# Fitting a Three-Sided Surface: Side Chains Against a Rhodanese-like Domain

The surface covered here belongs to a rhodanese-like domain-containing protein from Alphaproteobacteria. It offers a binder three kinds of ground: a greasy stretch of prolines, aromatic rings and a methionine; a rim of positively charged arginines and a lysine; and a few polar spots between them. The binder is an 82-residue helical minibinder. All structures here are models, and every effect on binding is a computed estimate that no experiment has tested.

Target sequence: MAKGYKHLLAEAEAVIKSVTSDEMAVQFQNDSVVMVDIRDPRELEREGMIPDAFHAPRGMLEFWIDPESPYHKPRFSEAKTYVFYCASGWRSLLAAKVAQEMGLDARSLLGGFNEWKKAGNPVAERAVRGG

Starting binder sequence: QKYKEPVDYFIENGEFEDAVLFALVLFEEGDDAEAREVLKYLFKNVKTKEQKKEVRQLVRMYFSEKELEAIFENLAEFEAEQ

Co-folded model of the target and the binder:
Amino acid sequence: MAKGYKHLLAEAEAVIKSVTSDEMAVQFQNDSVVMVDIRDPRELEREGMIPDAFHAPRGMLEFWIDPESPYHKPRFSEAKTYVFYCASGWRSLLAAKVAQEMGLDARSLLGGFNEWKKAGNPVAERAVRGG
Amino acid sequence: QKYKEPVDYFIENGEFEDAVLFALVLFEEGDDAEAREVLKYLFKNVKTKEQKKEVRQLVRMYFSEKELEAIFENLAEFEAEQ
């Protein structure tokens, strides 16, 4: 029987540690942490991002994590905690579970970028390529 | 070409939005030639008129006309071919 999204989220919540915006506001630029923005590039253009976050759009993620992939990003080979975020926290919870299965110390940002902004935390503008 | 395996995966699973976003990310990283080749490969390898229509709509959703003009030497000719 096929699982619905609620079942998948419940499975992820059982194995992934979520962290709050308040917790990450004091830690997000710590050298032991990488904030990972999995939103698409147009979301970043419209709304900005967490300062210094590594942008890894959800559709690229597995190809960027896997060291055997020709698209592997060295950022994912560091011995750090990877805190994944999206707009609301749902996509990033599922993504963090995949990342953990691939060997990362992965967490998810509870409430996502929306709660980060509502809490008054810093927001950086994404550099626009080509115009 | 290193994009073929990921893009074939997306096509085989009906995940055309991810395939288009794959091209957009390449373009955003400054790899205009690879982004162009991914889009051309995608249009060549989706099989049905419905899938081609879906891909065309997705490309228009994620790429501006100005960005497509930067990617394709002759945008009107590319669009006529699709």
């Amino acid at each position: 029987m096929a699982k619905g999204y609620k079942h998948l989220l419940a499975e992820a919540e059982a194995v992934i540690k979520s962290v709050t915006s308040d917790e990450m506001a004091v830690q997000f630029q710590n050298d032991s942490v990488v904030m990972v923005d999995i939103r698409d590039p147009r979301e970043l253009e419209r709304e900005g991002m967490i300062p210094d976050a590594f942008h890894a759009p959800r559709g690229m993620l597995e190809f960027w994590i896997d060291p055997e992939s020709p698209y592997h990003k060295p950022r994912f080979s560091e011995a750090k905690t990877y805190v994944f975020y999206c707009a609301s926290g749902w996509r990033s919870l599922l993504a963090a579970k995949v990342a953990q299965e691939m060997g990362l110390d992965a967490r998810s940002l509870l409430g996502g970028f929306n709660e980060w902004k509502k809490a008054g935390n810093p927001v950086a503008e994404r550099a626009v390529r080509g115009g | 070409q290193k994009y073929k395996e990921p893009v074939d995966y997306f096509i085989e699973n009906g995940e055309f939005e991810d395939a288009v976003l794959f091209a957009l990310v390449l373009f955003e990283e400054g790899d205009d030639a690879e982004a162009r080749e991914v889009l051309k490969y995608l249009f060549k390898n989706v099989k049905t008129k419905e899938q081609k229509k879906e891909v065309r709509q997705l490309v228009r959703m994620y790429f501006s006309e100005k960005e497509l003009e930067a990617i394709f030497e002759n945008l009107a000719e590319f669009e006529a071919e699709q």

In the starting model, binder helix 1 lays Pro6 and Phe10 on the target's Phe63, while helix 2 sets Phe22 and Val25 against the target's Met60. Around this greasy center, binder acids face target bases: Glu28 pairs with Arg42 and Arg126, Glu29 with Lys73, and Asp32 with Arg129. Each variant below changes one or two binder residues in the template, the best design so far, and a variant predicted to bind better becomes the next template.

## 1. G30F + E34W

These substitutions put large aromatics in the loop after helix 2 and on helix 3. The variant is inferior by the computed score, so the template stays. In the template, the binder's Glu34 hydrogen-bonds to the target's Tyr71, while Gly30 only grazes Arg129. The variant gives no dependable docked model. Tryptophan cannot replace glutamate's negative charge, which may be part of the problem, but the two changes cannot be separated.

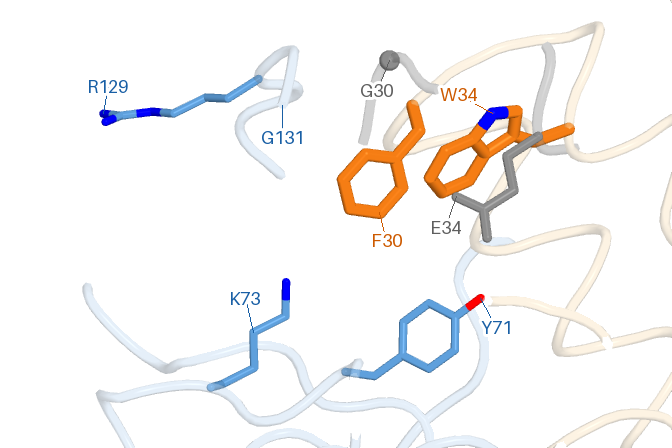
Close-up of G30F and E34W with target residues Tyr71, Lys73, Arg129 and Gly131; old side chains are gray, new ones orange and target residues blue. Only one of the repeated predictions is pictured each time, with dashes for its possible hydrogen bonds; the text counts only contacts that most of the models share.

## 2. L24Y + E28N

Both substitutions are on helix 2, one swapping a greasy side chain for a ring with a hydroxyl, the other an acid for its neutral amide. Predicted affinity is lower, and the template is kept. There, binder Leu24 rests on the target's Pro41 and Arg42, and binder Glu28 forms salt bridges with Arg42 and Arg126. The variant's placement on the target is uncertain. Asparagine has no charge to offer those arginines, a likely contributor to the loss.

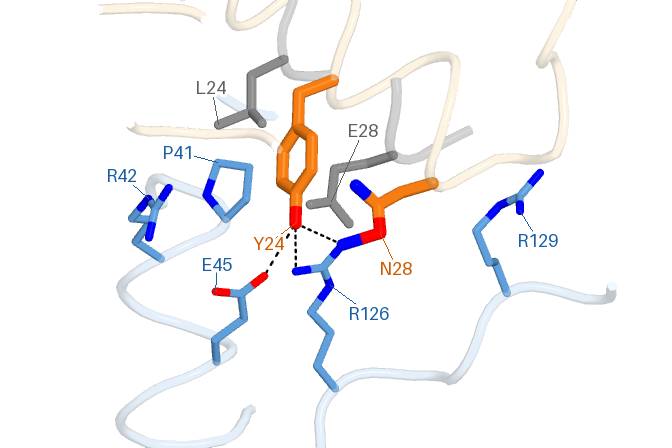
Close-up of L24Y and E28N with target residues Pro41, Arg42, Glu45, Arg126 and Arg129.

## 3. K2F + F27E

Here a phenylalanine arrives at the start of helix 1 and another leaves helix 2 in favor of glutamate. The variant is predicted to bind worse, so the template does not change. Template Lys2 lies against the target's Pro70 and Tyr71; Phe27 covers Arg129 and also reaches it with a backbone hydrogen bond. No reliable pose shows what replaces these contacts. A phenylalanine should suit a proline and a tyrosine, so the contacts leave the result unexplained.

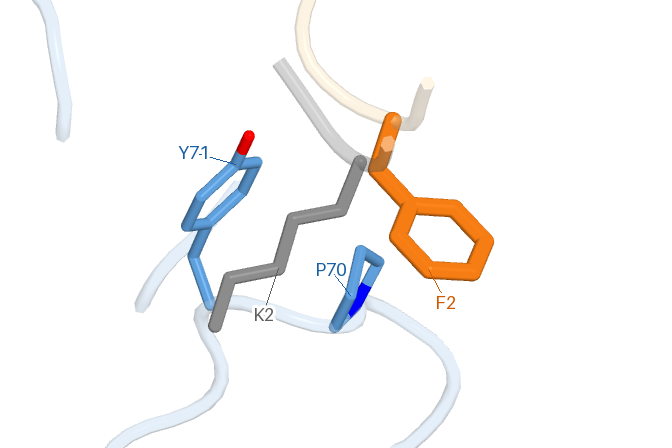
Close-up of K2F with target residues Pro70 and Tyr71.

## 4. L26I + E29R

On helix 2, one greasy residue replaces another at 26, and a base replaces an acid at 29. Computed binding goes down, and the template remains in place. Its Leu26 makes only slight contact with the target's Tyr71, but its Glu29 forms a salt bridge with Lys73. Arginine would set positive charge against positive charge, a probable reason for the drop, although the model of this variant is too unsure to show it.

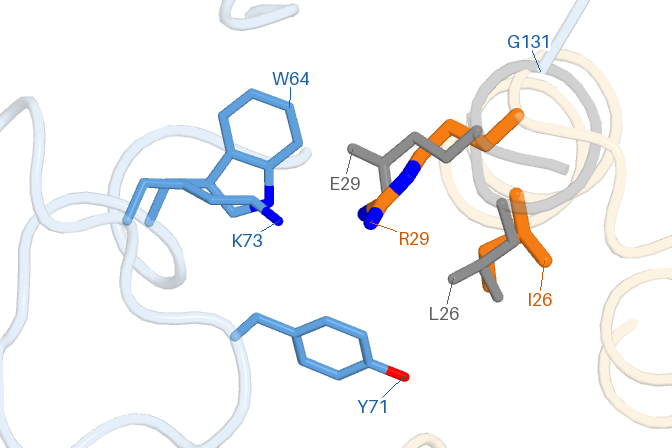
Close-up of L26I and E29R with target residues Trp64, Tyr71, Lys73 and Gly131.

## 5. M61G

This single substitution strips the side chain from a position on helix 4. The variant is inferior by the computed score, and the template holds. Met61 has no lasting contact with the target in the template, so a lost contact does not explain the result. Glycine is the most flexible residue and tends to weaken helices, so the harm may lie within the binder itself. The variant's docked position is not well determined.

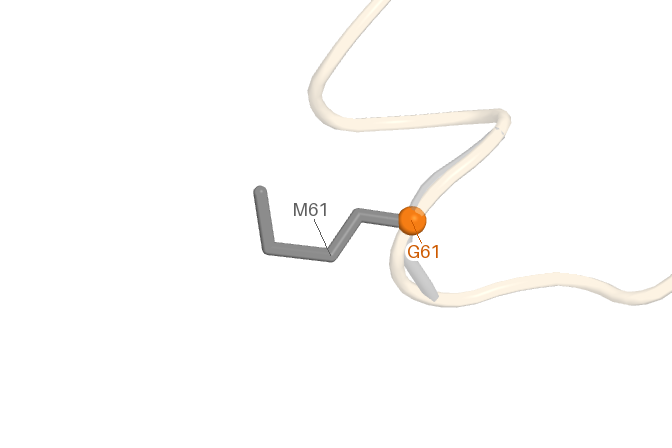
Close-up of M61G, with the variant laid onto the earlier design's pose and no target residue close enough to be drawn.

## 6. P6V + E15R

Valine replaces proline on helix 1, and arginine replaces glutamate in the loop that follows. The variant is far superior by the computed score and becomes the new template. Val6 keeps Pro6's contacts with the target's Phe63 and Tyr71. Arg15, where Glu15 had no steady partner, hydrogen-bonds to the backbone of Gly59. Nearby, binder Tyr9 now meets Phe63, Asp18 meets Gly59 and Leu21 meets Asp40. The new hydrogen bond is a plausible source of the gain, but the pair was modeled together and neither change can claim it.

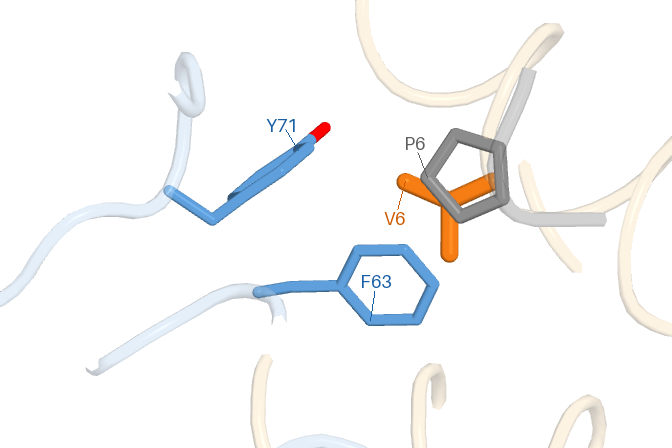
Close-up of P6V with target residues Phe63 and Tyr71.

## 7. V6F

The valine just installed on helix 1 gives way to a much larger aromatic. Predicted affinity is far lower, so Val6 stays in the template. Phe6 still touches the target's Phe63 and Tyr71 and even adds Met60, while contacts from binder Asp18 to Gly59 and from Leu21 to Asp40 disappear. More contact at position 6 therefore does not mean better predicted binding; the bulkier ring may simply crowd this spot.

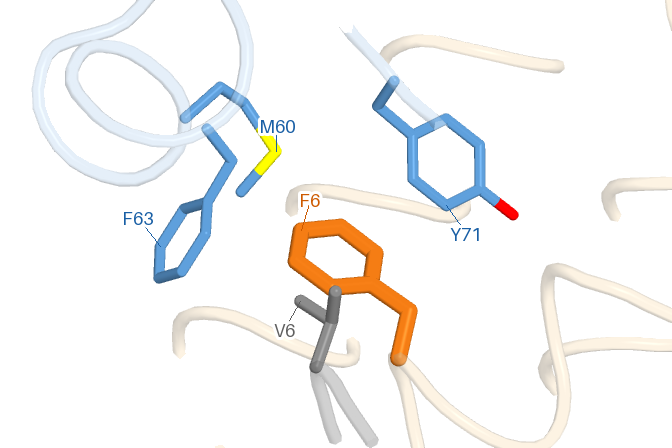
Close-up of V6F with target residues Met60, Phe63 and Tyr71.

## 8. V25M

In the middle of helix 2, a short branched side chain becomes a long, flexible one. The variant is predicted to bind better and is the new template. Val25 sits on the target's Pro57 and Trp64; Met25 holds both and extends to Met60. Binder Leu21 also moves, giving up Asp40 for Pro41 and Pro57, while Asp18 loses Gly59 and Leu24 loses Arg42. Methionine's extra greasy length probably suits this part of the target.

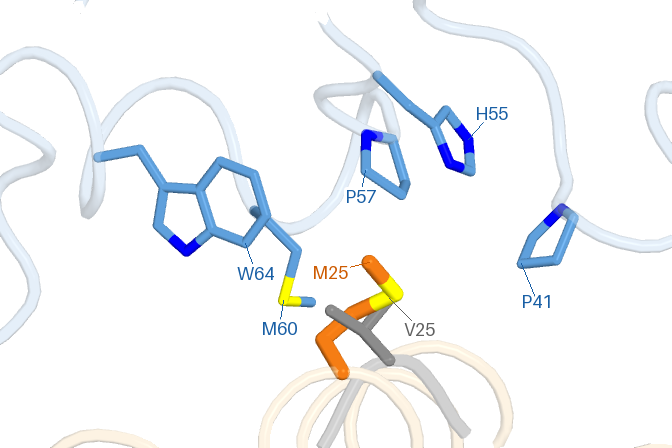
Close-up of V25M with target residues Pro41, His55, Pro57, Met60 and Trp64.

## 9. F22W

One aromatic replaces another on helix 2, with the larger tryptophan taking over from phenylalanine. Computed binding falls sharply, and the template keeps Phe22. Both side chains cover the target's Met60 and Tyr71, so the direct contacts do not tell them apart. Around them, binder Leu21 slips from Pro41 and Pro57 back to Asp40. Tryptophan's greater size may force that shift.

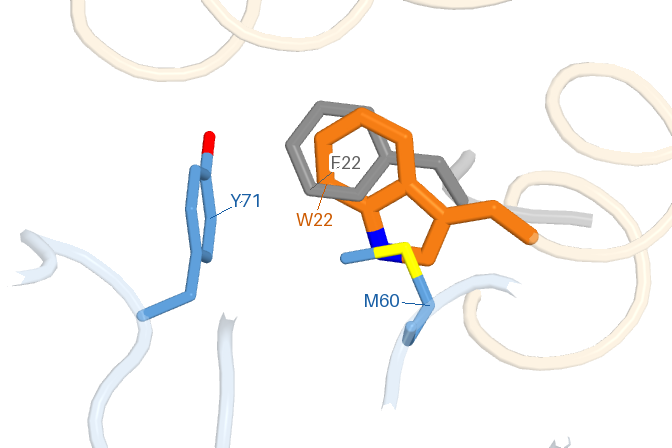
Close-up of F22W with target residues Met60 and Tyr71.

## 10. G30M + D32E

A greasy side chain enters the loop after helix 2, and on helix 3 an acid is lengthened by one carbon. The variant is inferior by the computed score, so the template carries on. Template Asp32 forms a salt bridge with the target's Arg129. Glu32 has the same charge yet makes no lasting contact, and Met30 finds none either. Binder Phe27 also comes off Arg129, while Glu28 moves against it. Length, as well as charge, may matter at position 32.

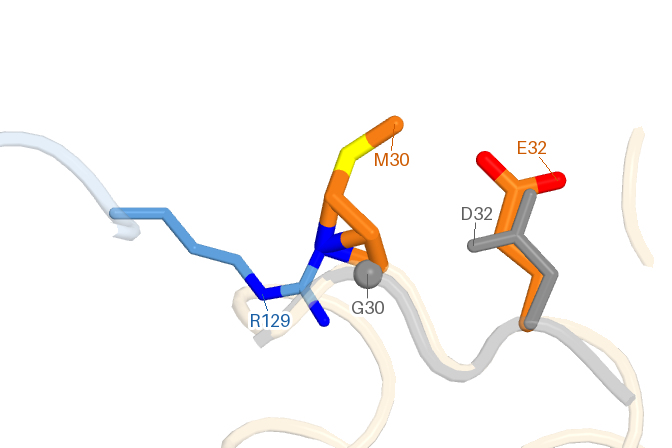
Close-up of G30M and D32E with target residue Arg129.

## 11. L21E + D32W

An acid replaces leucine on helix 2, and tryptophan replaces an acid on helix 3. Predicted affinity is much lower, and the template is retained. Glu21 still lies on the target's Pro41 and Pro57 but swaps Met60 for Asp40, and Trp32 has no salt bridge to offer Arg129. A new salt bridge from binder Glu67 to Arg42 does not rescue the score. Placing one negative charge beside another, Asp40, is a likely cost, though the two changes remain entangled.

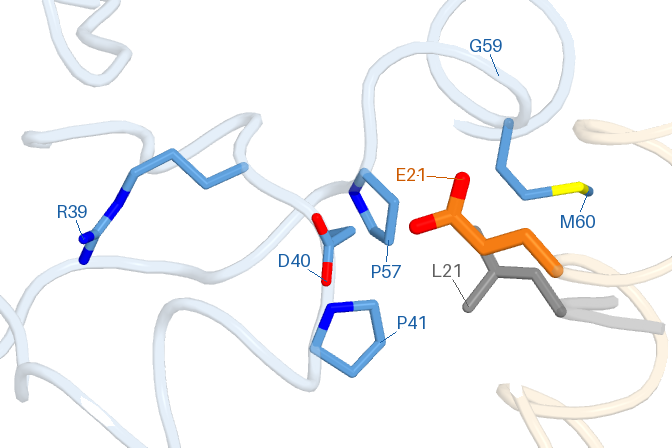
Close-up of L21E with target residues Arg39, Asp40, Pro41, Pro57, Gly59 and Met60.

## 12. M61W + Y62W

Two neighbors on helix 4 both become tryptophan. By the computed score the variant is level with the template, which is not replaced. Residue 61 reaches the target's Arg42 through its backbone in either case. Trp62 loses Tyr62's hydrogen bond to Asp40 and its backbone hydrogen bond to Arg42, but still covers Asp40 and Arg42 and adds Pro41. The wider aromatic surface may roughly repay the lost polar contacts.

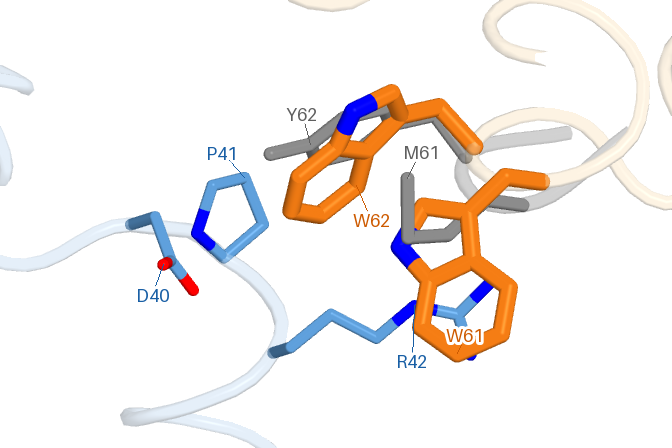
Close-up of M61W and Y62W with target residues Asp40, Pro41 and Arg42.

## 13. Y9L + E34L

Leucine replaces an aromatic on helix 1 and an acid on helix 3. The variant is predicted to bind far worse, leaving the template as it was. Template Tyr9 lies on the target's Phe63, and Glu34 both hydrogen-bonds to Tyr71 and rests against it. The variant has no trustworthy docked model. Leucine lacks both tyrosine's ring and glutamate's charge, so either loss could be to blame.

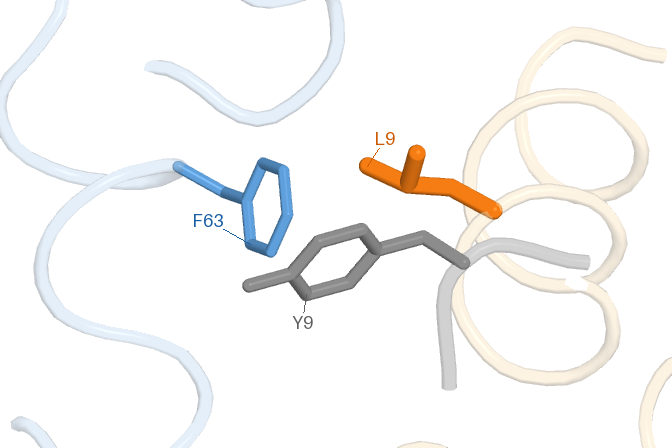
Close-up of Y9L with target residue Phe63.

## 14. L21M + E28A

Both changes are on helix 2: a more flexible greasy side chain at 21, and a small neutral one at 28. Computed binding drops steeply, and the template is unchanged. Met21 keeps the target's Pro41 and Met60 but lets go of Pro57. Ala28 loses the salt bridge to Arg126 and only skims Arg129. The missing charge is a reasonable suspect, but the change at 21 came with it.

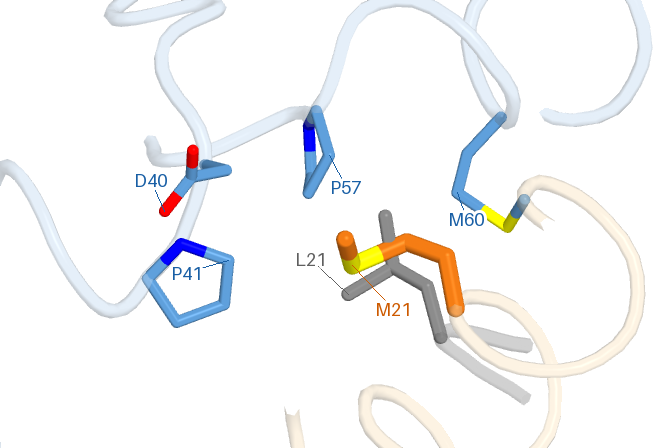
Close-up of L21M with target residues Asp40, Pro41, Pro57 and Met60.

## 15. Y3F

This substitution removes only a hydroxyl, near the start of helix 1. Predicted affinity is essentially unchanged, and the template keeps its tyrosine. The contact here is a hydrogen bond from the binder's backbone to the target's Tyr71, and it survives. Since the side chain does not make that bond, the even result is understandable.

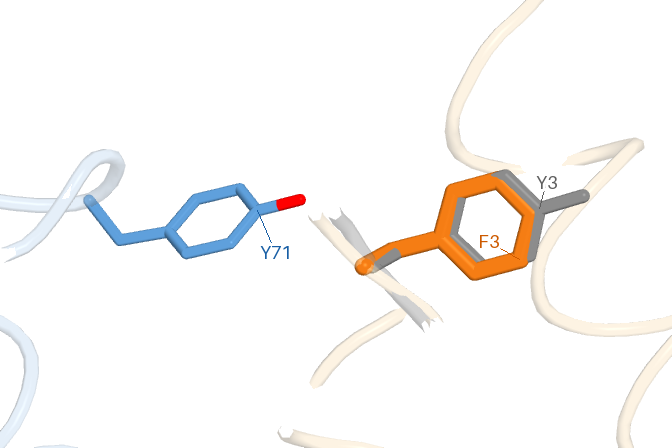
Close-up of Y3F with target residue Tyr71.

## 16. F10Y + F22W

A hydroxyl is added on helix 1, and tryptophan returns at position 22 on helix 2. The variant is far inferior by the computed score, so the template stands. Tyr10 gains a hydrogen bond to the backbone of the target's Gly59 and keeps Phe63, but loses Met60. Trp22 again covers Met60 and Tyr71. F22W alone already brought a large predicted loss, which probably accounts for much of this one; the effect of F10Y stays unknown.

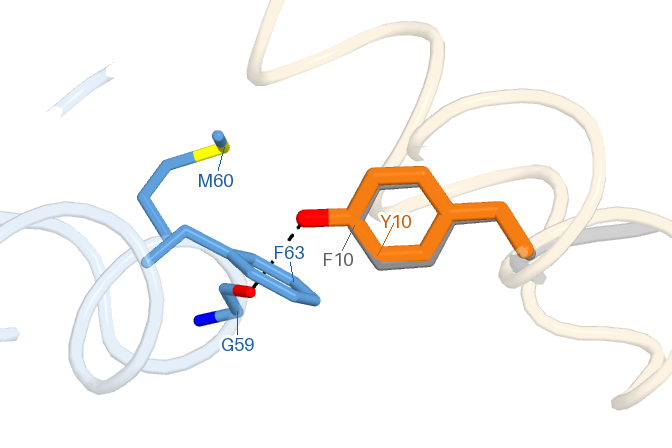
Close-up of F10Y with target residues Gly59, Met60 and Phe63.

## 17. E28I + E34Y

Two acids, on helices 2 and 3, become a greasy residue and an aromatic one. The variant is predicted to bind far worse and is not carried forward. Ile28 rests on the target's Pro41 but gives up the salt bridge to Arg126. Tyr34 has no lasting contact, where Glu34 had bonded to Tyr71. Losing negative charge beside a basic rim probably hurts, although the pair does not show which acid matters more.

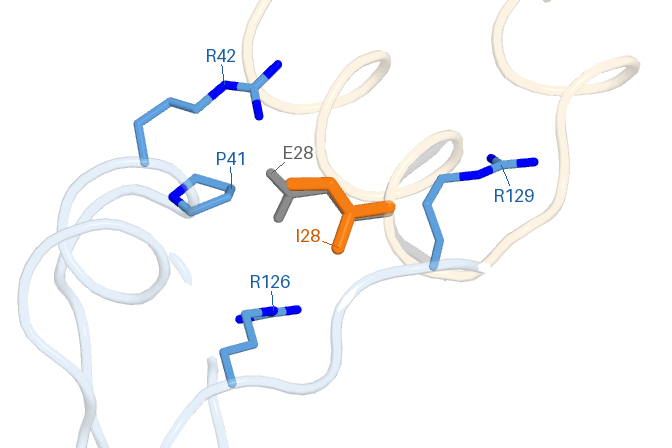
Close-up of E28I, with the old binder laid onto the new pose, and target residues Pro41, Arg42, Arg126 and Arg129.

## 18. K2P + L21I

Proline replaces lysine at the start of helix 1, and isoleucine replaces leucine on helix 2. The variant is superior by the computed score and becomes the template. Pro2 lies on the target's Pro70 and Tyr71, just as Lys2 did. Ile21 keeps Pro41 and Pro57 but leaves Met60, as does binder Met25. With no contact gained, the contacts do not explain the improvement, and the two changes share it.

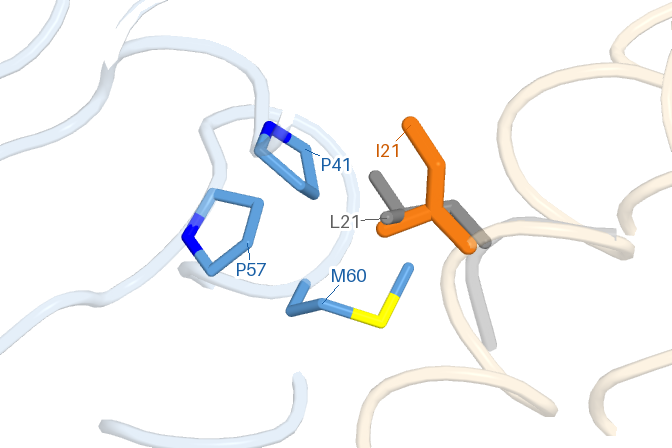
Close-up of L21I with target residues Pro41, Pro57 and Met60.

## The design that ranks best

This last variant is the overall best, with a predicted affinity far above the starting design's. It carries K2P, P6V, E15R, L21I and V25M.

Final binder sequence: QPYKEVVDYFIENGRFEDAVIFALMLFEEGDDAEAREVLKYLFKNVKTKEQKKEVRQLVRMYFSEKELEAIFENLAEFEAEQ

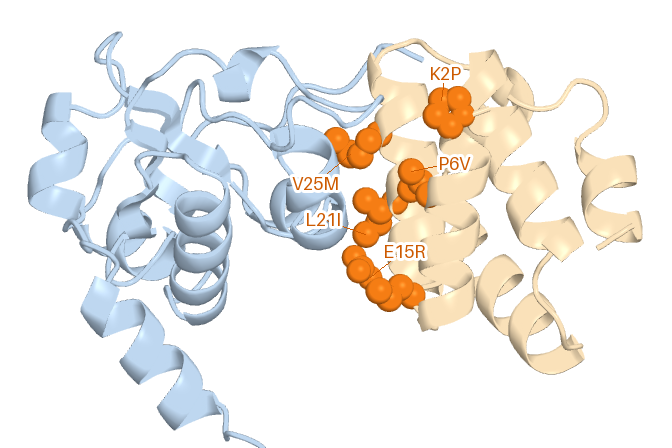
The whole final complex, with the target pale blue, the binder pale orange and the side chains that differ from the start shown as orange spheres.

## What this target wants from a binder

The predictions favor a greasy center of carefully chosen size. On helix 1, Val6 suits the target's Phe63 and Tyr71 better than phenylalanine does, and aromatic Tyr9 and Phe10 complete the cover over Phe63. On helix 2, Phe22 is clearly preferred to tryptophan, and Met25 to valine. Position 21 appears to want a greasy side chain against Pro41 and Pro57, with isoleucine in the best design, though every change there came with another.

Around that center, the predictions favor acids facing the target's bases: Glu28 toward Arg126, Glu29 toward Lys73 and Asp32 toward Arg129. Glu34, bonded to Tyr71, belongs with them. Every variant that altered one of these four ranked lower, but always alongside a second change, so the pattern is suggestive rather than proven. Arg15, bonded to the backbone of Gly59, arrived with a large predicted gain that it shares with Val6.

Some positions are more forgiving. Position 3 works through its backbone and accepts tyrosine or phenylalanine, and helix 4 tolerates tryptophan at 61 and 62 together, though not glycine at 61. What the predictions advise against is extra bulk at 6 or 22, and, less certainly, loss or reversal of charge along the basic rim. Counting contacts is a poor guide: Phe6 gained one and ranked far lower, while the last substitutions lost two and ranked higher.